Engineer: The target is a DUF2605 domain-containing protein from Cyanophyceae, possibly just one domain of it: MNHQADHTELLRTILKPLLEDFLYWFGRAKSLLENHDMPTLDTAEQADLLARIIGAHQEVMAAKTLFASLGEQVAVDLSVVNQWHQLVAECWTVSIAYHRSQDSTL

The starting nanobody, numbered sequentially along its chain, is: QVQLVESGGGLVQAGGSLRLSCAASGFTSGYYIMHWYRQAPGKEREWVAAISLRSGFAHYADSVKGRFTISRDNAKNTVYLQMNSLKPEDTAVYYCNVFEDYDDGSAEEYWGQGTQVTVSS

Analyst: All structures and outcomes here are computed predictions, and real binding may differ.

Engineer: The first candidate is Y31F, in CDR1. The binder's Tyr31 rests against the target's Tyr24 and Trp25. What happens without its hydroxyl?

Analyst: The modelled interface deteriorates sharply, and the binder has no reliable placement. Phenylalanine keeps the ring, so the hydroxyl probably matters, though those packing contacts don't explain why.

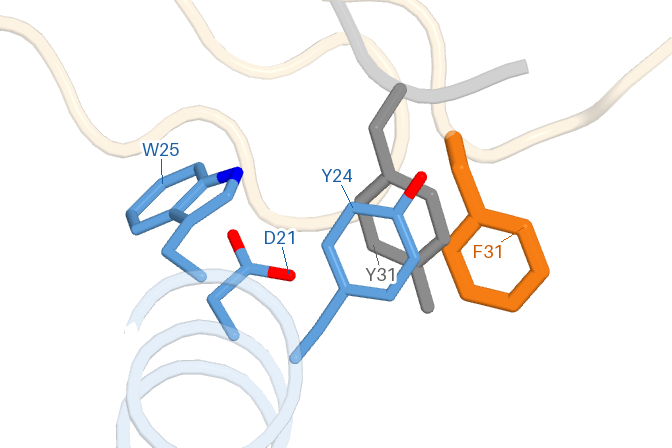
Y31F beside target Asp21, Tyr24 and Trp25, with the old side chain gray, the new one orange and target residues blue. The close-ups each come from a single predicted structure, whose polar contacts are dashed; the discussion ignores those that don't recur across predictions.

Engineer: What about E108Y, in CDR3? The binder's Glu108 has no consistent contact with the target.

Analyst: It ranks higher and becomes the incumbent. The tyrosine makes no lasting contact either, so any explanation is indirect, perhaps a change in the loop's shape or charge.

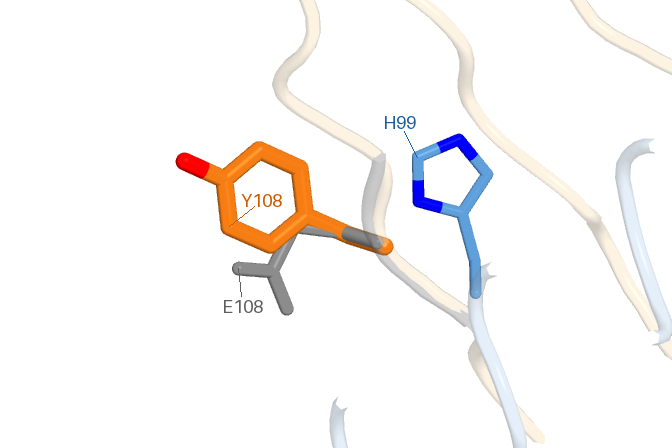
E108Y with target His99.

Engineer: Next door, the binder's Ala107 sits against target His99. How does A107Q fare?

Analyst: It comes out far behind in the prediction, with no dependable pose. A spot that suits a methyl group may lack room for glutamine's longer, polar side chain.

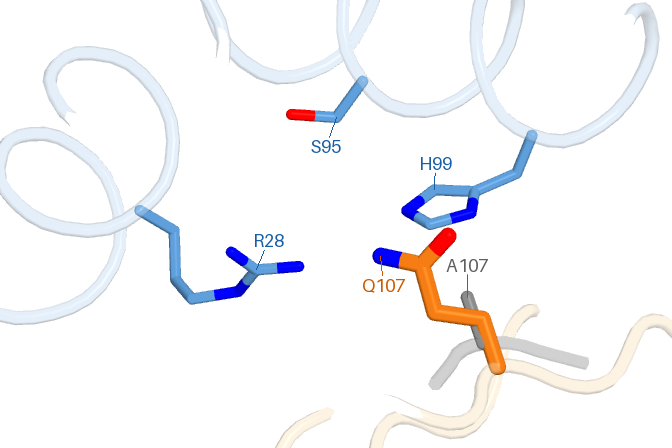
A107Q overlaid on the earlier design's pose, with target Arg28, Ser95 and His99.

Engineer: In CDR2, the binder's Ser52 hydrogen-bonds to target Asp21 and lies against Trp92. What does S52G do?

Analyst: The candidate ranks much lower, and its docking is uncertain. Glycine has no hydroxyl to offer the aspartate and makes the backbone more flexible, either of which could unsettle the loop.

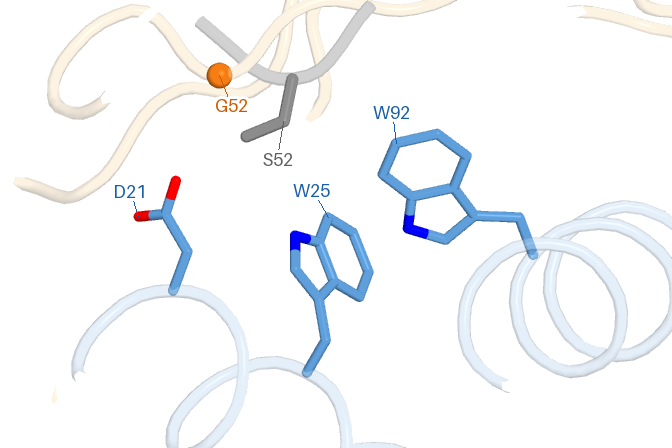
S52G with target Asp21, Trp25 and Trp92.

Engineer: Take I51Y and A58H together, both in CDR2. The binder's Ile51 only grazes target Trp92, while its Ala58 makes a backbone hydrogen bond to target His85.

Analyst: That pair falls well behind in the prediction, and no convincing complex emerges. Two bulkier side chains might distort the strands that present this loop, but I can't separate their effects.

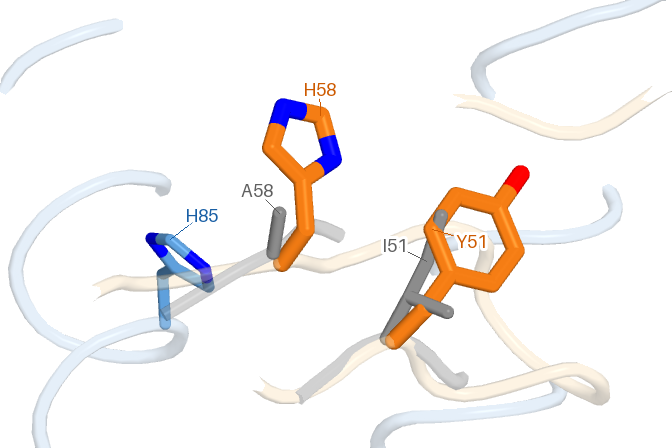
I51Y and A58H overlaid on the earlier design's pose, with target His85.

Engineer: And Y32T with S52T? The binder's Tyr32, in CDR1, just brushes target Trp25, and its Ser52 contacts target Asp21 and Trp92.

Analyst: The modelled interface deteriorates greatly, leaving the binder's position unresolved. Threonine keeps a hydroxyl at 52 but adds a methyl that may crowd the site. Losing the ring at 32 could also deprive CDR1 of support. Either swap could be responsible.

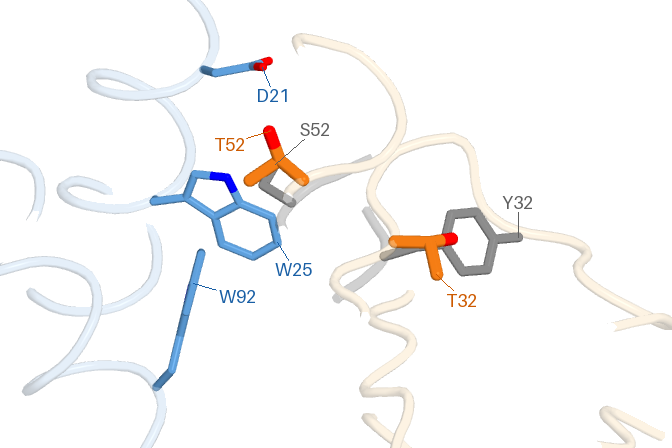
Y32T and S52T with target Asp21, Trp25 and Trp92.

Engineer: Suppose that same serine, between target Asp21 and Trp92, undergoes S52P, along with E109D in CDR3. The binder's Glu109 forms a salt bridge with target Arg100.

Analyst: This ranks far below the incumbent and yields no trustworthy pose. Proline removes the hydroxyl and constrains the backbone, while aspartate keeps the charge but has less reach. Both are plausible causes.

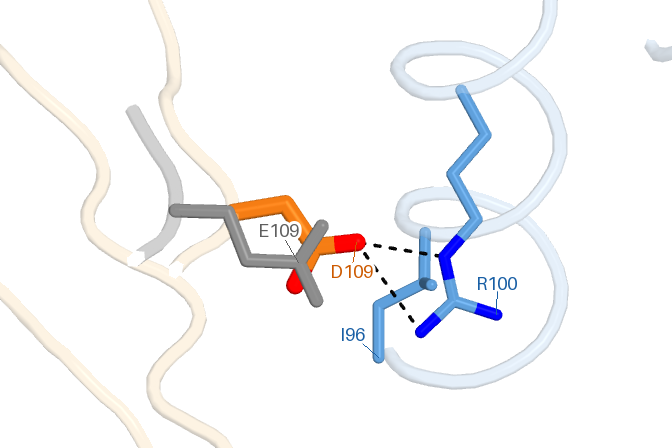
E109D with target Ile96 and Arg100.

Engineer: The binder's Phe99, in CDR3, nestles against target Trp25, Ser95, Ile96 and His99. What comes of F99E?

Analyst: A steep drop in rank, with no settled binding position. The ring covers a largely nonpolar patch, and a carboxylate there would probably give up its surrounding water for little in return.

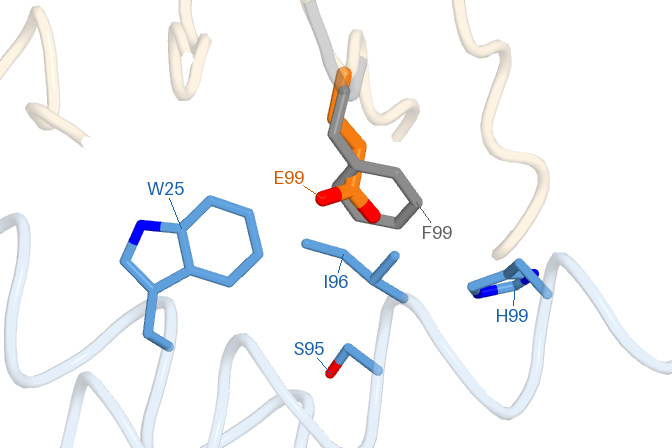
F99E overlaid on the earlier design's pose, with target Trp25, Ser95, Ile96 and His99.

Engineer: How about F99Y, on that same patch, paired with R54N in CDR2? In the incumbent, the binder's Arg54 only skims target Pro17 and Asp21.

Analyst: The prediction puts it far behind and can't place it with confidence. Tyrosine's hydroxyl may fit poorly on the nonpolar patch, and asparagine removes a positive charge near acidic target residues. Neither is tested alone here.

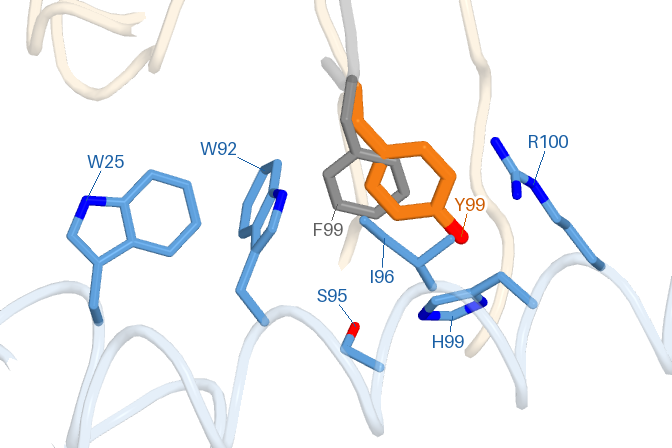
F99Y with target Trp25, Trp92, Ser95, Ile96, His99 and Arg100.

Engineer: The binder's Ser55, in CDR2, touches target Leu18 and hydrogen-bonds to Asp21. Where does S55R land?

Analyst: Much lower than the incumbent, without a credible pose. Arginine could pair with an aspartate in principle, but it is probably too long for a site where a small hydroxyl already reaches its partner.

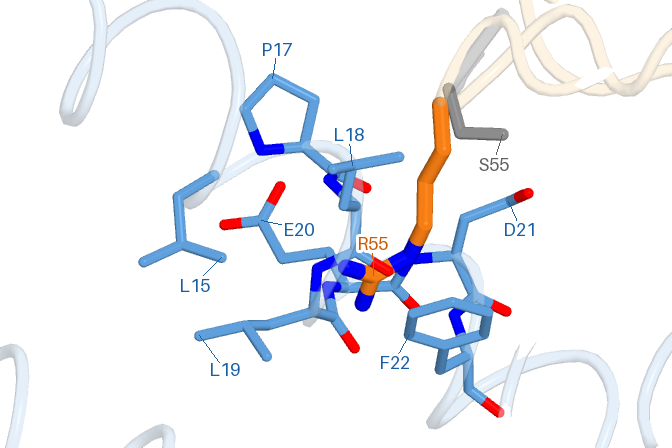
S55R overlaid on the earlier design's pose, with target Leu15 and the stretch from Pro17 to Phe22.

Engineer: In CDR3, the binder's Asp103 makes a backbone hydrogen bond to target Tyr24. What is the effect of D103P?

Analyst: The modelled interface improves, so the incumbent now carries E108Y and D103P. Pro103 lies against target Tyr24, and the binder's neighboring Tyr102 takes up a backbone hydrogen bond to that residue. Proline often sits well on aromatic rings, and its rigidity may also hold the loop in a useful shape.

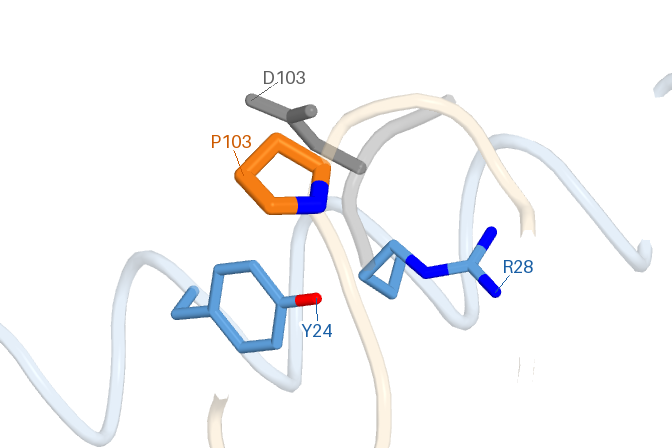
D103P with target Tyr24 and Arg28.

Engineer: Consider I33L in CDR1 with F57I in CDR2. The binder's Ile33 leans on target Trp25 and Trp92, and its Phe57 on target Leu18, Phe22 and His85.

Analyst: Together they rank far lower, and the model finds no firm arrangement. Both positions stay hydrophobic, so shape is the likely issue. Leucine branches farther from the backbone than isoleucine, and isoleucine lacks phenylalanine's flat face. This candidate can't tell us which matters.

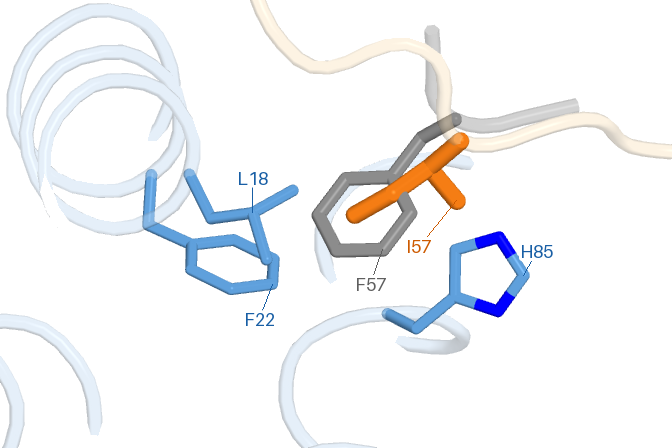
F57I overlaid on the earlier design's pose, with target Leu18, Phe22 and His85.

Engineer: What if F99E comes with D101N? The binder's Phe99 covers the patch around target Ile96. Its Asp101, also in CDR3, hydrogen-bonds to target Tyr24, packs against Tyr24 and Trp25, and forms a salt bridge with Arg28.

Analyst: The modelled interface deteriorates severely, with no reliable docking. Asparagine can't form that salt bridge, but F99E already had a similar effect alone, so we learn little about position 101.

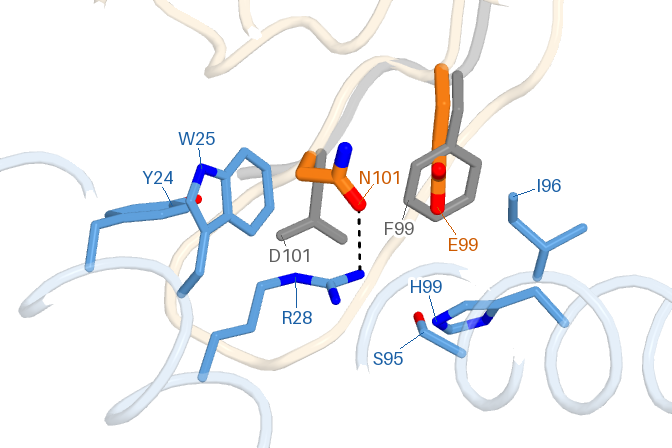
D101N and F99E with target Tyr24, Trp25, Arg28, Ser95, Ile96 and His99.

Engineer: And E109S by itself, where the binder's glutamate pairs with target Arg100?

Analyst: It comes out a long way behind in the prediction, and its pose is doubtful. Serine is short and neutral, so losing the salt bridge is the likeliest cause.

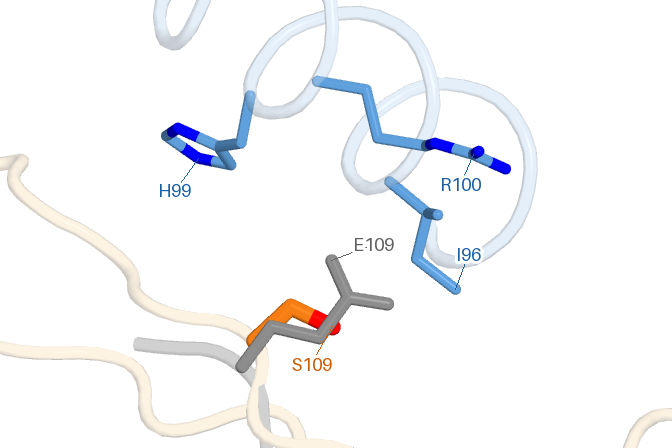
E109S with target Ile96, His99 and Arg100.

Engineer: Now I33M with E109Y. These replace the binder's isoleucine against target Trp25 and Trp92, and its glutamate opposite target Arg100.

Analyst: The rank falls heavily, and the complex is poorly defined. Tyrosine removes the negative charge, as serine did, which may be enough. Flexible methionine might also fit the tryptophans less snugly, but its share is unknown.

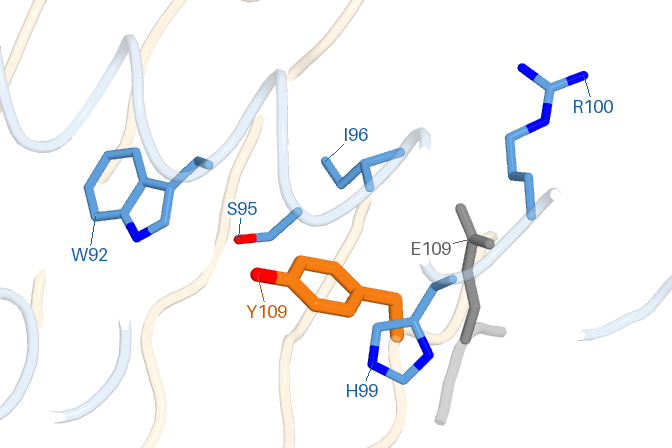
E109Y with target Trp92, Ser95, Ile96, His99 and Arg100.

Engineer: What about F99Y with D101L? The binder's Phe99 meets target Trp25, Ser95, Ile96 and His99, while its Asp101 engages target Tyr24, Trp25 and Arg28.

Analyst: That candidate ranks far lower, with no clear way of sitting on the target. Leucine can make neither the side-chain hydrogen bond nor the salt bridge. F99Y is again accompanied by another swap, so its own cost stays uncertain.

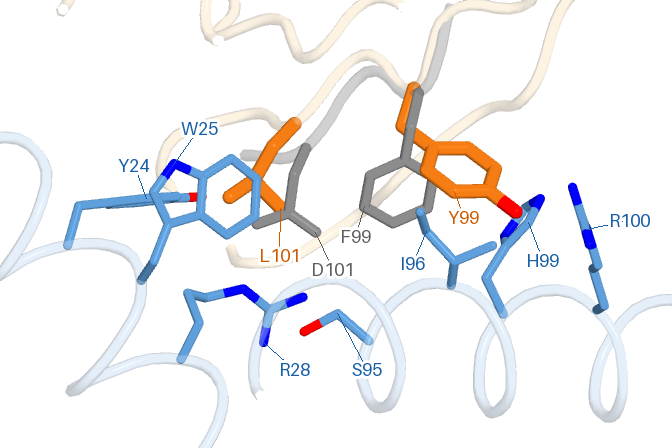
F99Y and D101L overlaid on the earlier design's pose, with target Tyr24, Trp25, Arg28, Ser95, Ile96, His99 and Arg100.

Engineer: Then there's I33V with G105L. The binder's Ile33 contacts target Trp25 and Trp92, and its Gly105, in CDR3, hardly reaches target Arg28.

Analyst: It finishes far behind in the prediction, although it does have a defined pose. Val33 still meets both tryptophans, and Leu105 reaches target Arg28 and Leu32. The binder gains backbone hydrogen bonds from Asp101 to target Tyr24 and from Tyr102 to target Arg28, but its Phe99 loses contact with target Trp25. A smaller residue at 33 or a shifted CDR3 may loosen the central packing, and the added contacts apparently don't compensate.

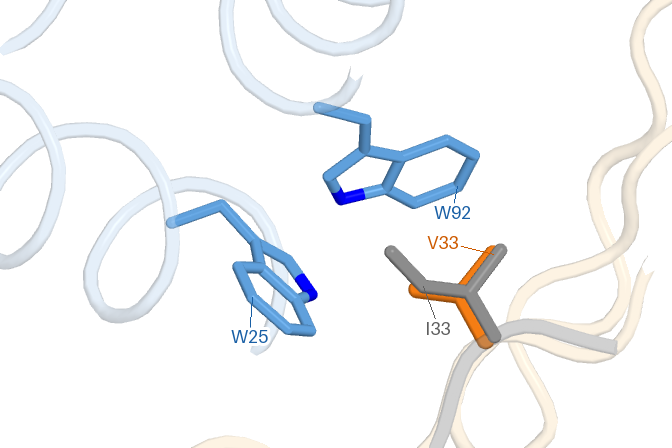
I33V with target Trp25 and Trp92.

Engineer: How does R54L do alongside F57I? The binder's Arg54 lightly touches target Pro17 and Asp21, and its Phe57 rests on target Leu18, Phe22 and His85.

Analyst: The pair comes out ahead in the prediction, and both swaps join the incumbent. Leu54 packs against target Pro17, Glu20 and Asp21. Ile57 keeps the phenylalanine's partners and adds target Val88 and Trp92. Compact hydrophobic side chains may let CDR2 settle closer, though neither swap can take sole credit. Since F57I is tolerated here, I33L becomes the stronger suspect in the earlier pairing, unless Leu54 is what makes Ile57 work.

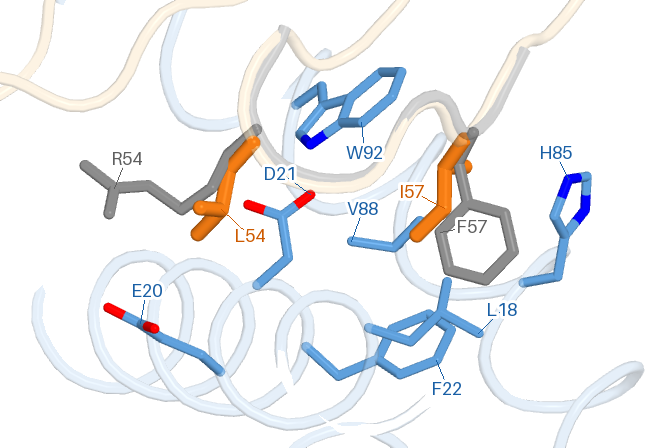
R54L and F57I with target Leu18, Glu20, Asp21, Phe22, His85, Val88 and Trp92.

Engineer: What does S52T do alone on this incumbent? The binder's Ser52 still hydrogen-bonds to target Asp21 and touches Trp92.

Analyst: The modelled interface deteriorates drastically, and a confident placement is lost. Threonine retains the hydroxyl, so its extra methyl probably crowds the site or turns the hydroxyl away. Given the glycine result too, this position seems to need both serine's hydroxyl and its small size.

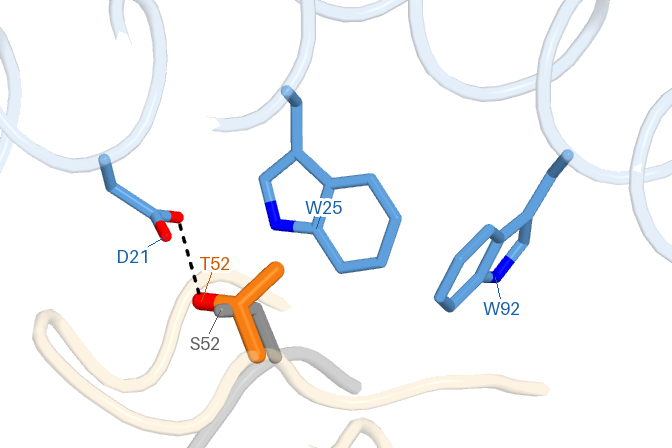
S52T with target Asp21, Trp25 and Trp92.

Engineer: Which design is best overall?

Analyst: The one carrying R54L, F57I, D103P and E108Y. It ranks far higher than the start, and its interface is predicted with confidence. Its sequence is: QVQLVESGGGLVQAGGSLRLSCAASGFTSGYYIMHWYRQAPGKEREWVAAISLLSGIAHYADSVKGRFTISRDNAKNTVYLQMNSLKPEDTAVYYCNVFEDYPDGSAYEYWGQGTQVTVSS

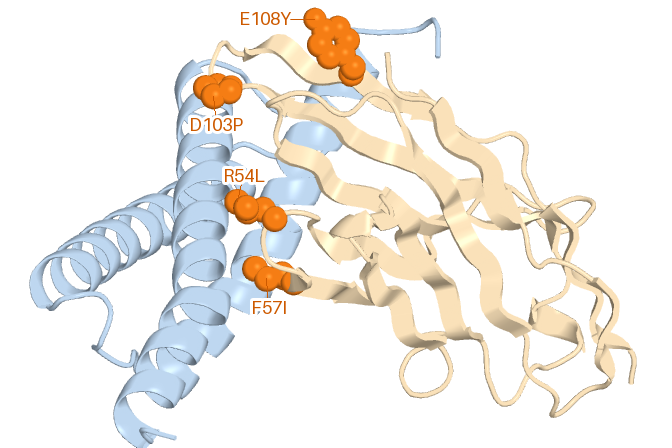
The whole final complex, with the target pale blue, the binder pale orange and the side chains that differ from the start as orange spheres.

Engineer: So what does this target want from a binder?

Analyst: The predictions favor close-fitting nonpolar side chains across its helices. The binder's Ile33 and Phe99 cover the region of target Trp25, Trp92 and Ile96, with Ala50 and His59 also against Trp92 and a small Ala107 against target His99. Around these, they favor aliphatic residues at binder positions 54 and 57, supported only as a pair, and proline at 103 against target Tyr24. Tyrosine at 108 is preferred for reasons the contacts don't reveal.

They also favor precisely placed polar partners. The binder's Ser52 and Ser55 hydrogen-bond to target Asp21. Its Asp101 pairs with target Arg28, and its Glu109 with target Arg100, which also bonds to the binder's framework Tyr37. The binder's Tyr31 rests on target Tyr24 and Trp25 and, in the final model, hydrogen-bonds to target Glu20, a possible reason its hydroxyl matters.

On the binder, the predictions argue against extra bulk at 52, 55 or 107, a negative charge at 99, removing the hydroxyl at 31 or 52, and giving up the acid at 109. Swaps at 33 and 101 also warrant caution, though they appear only in combinations. Even a swap as conservative as Y31F or S52T can undo the modelled interface.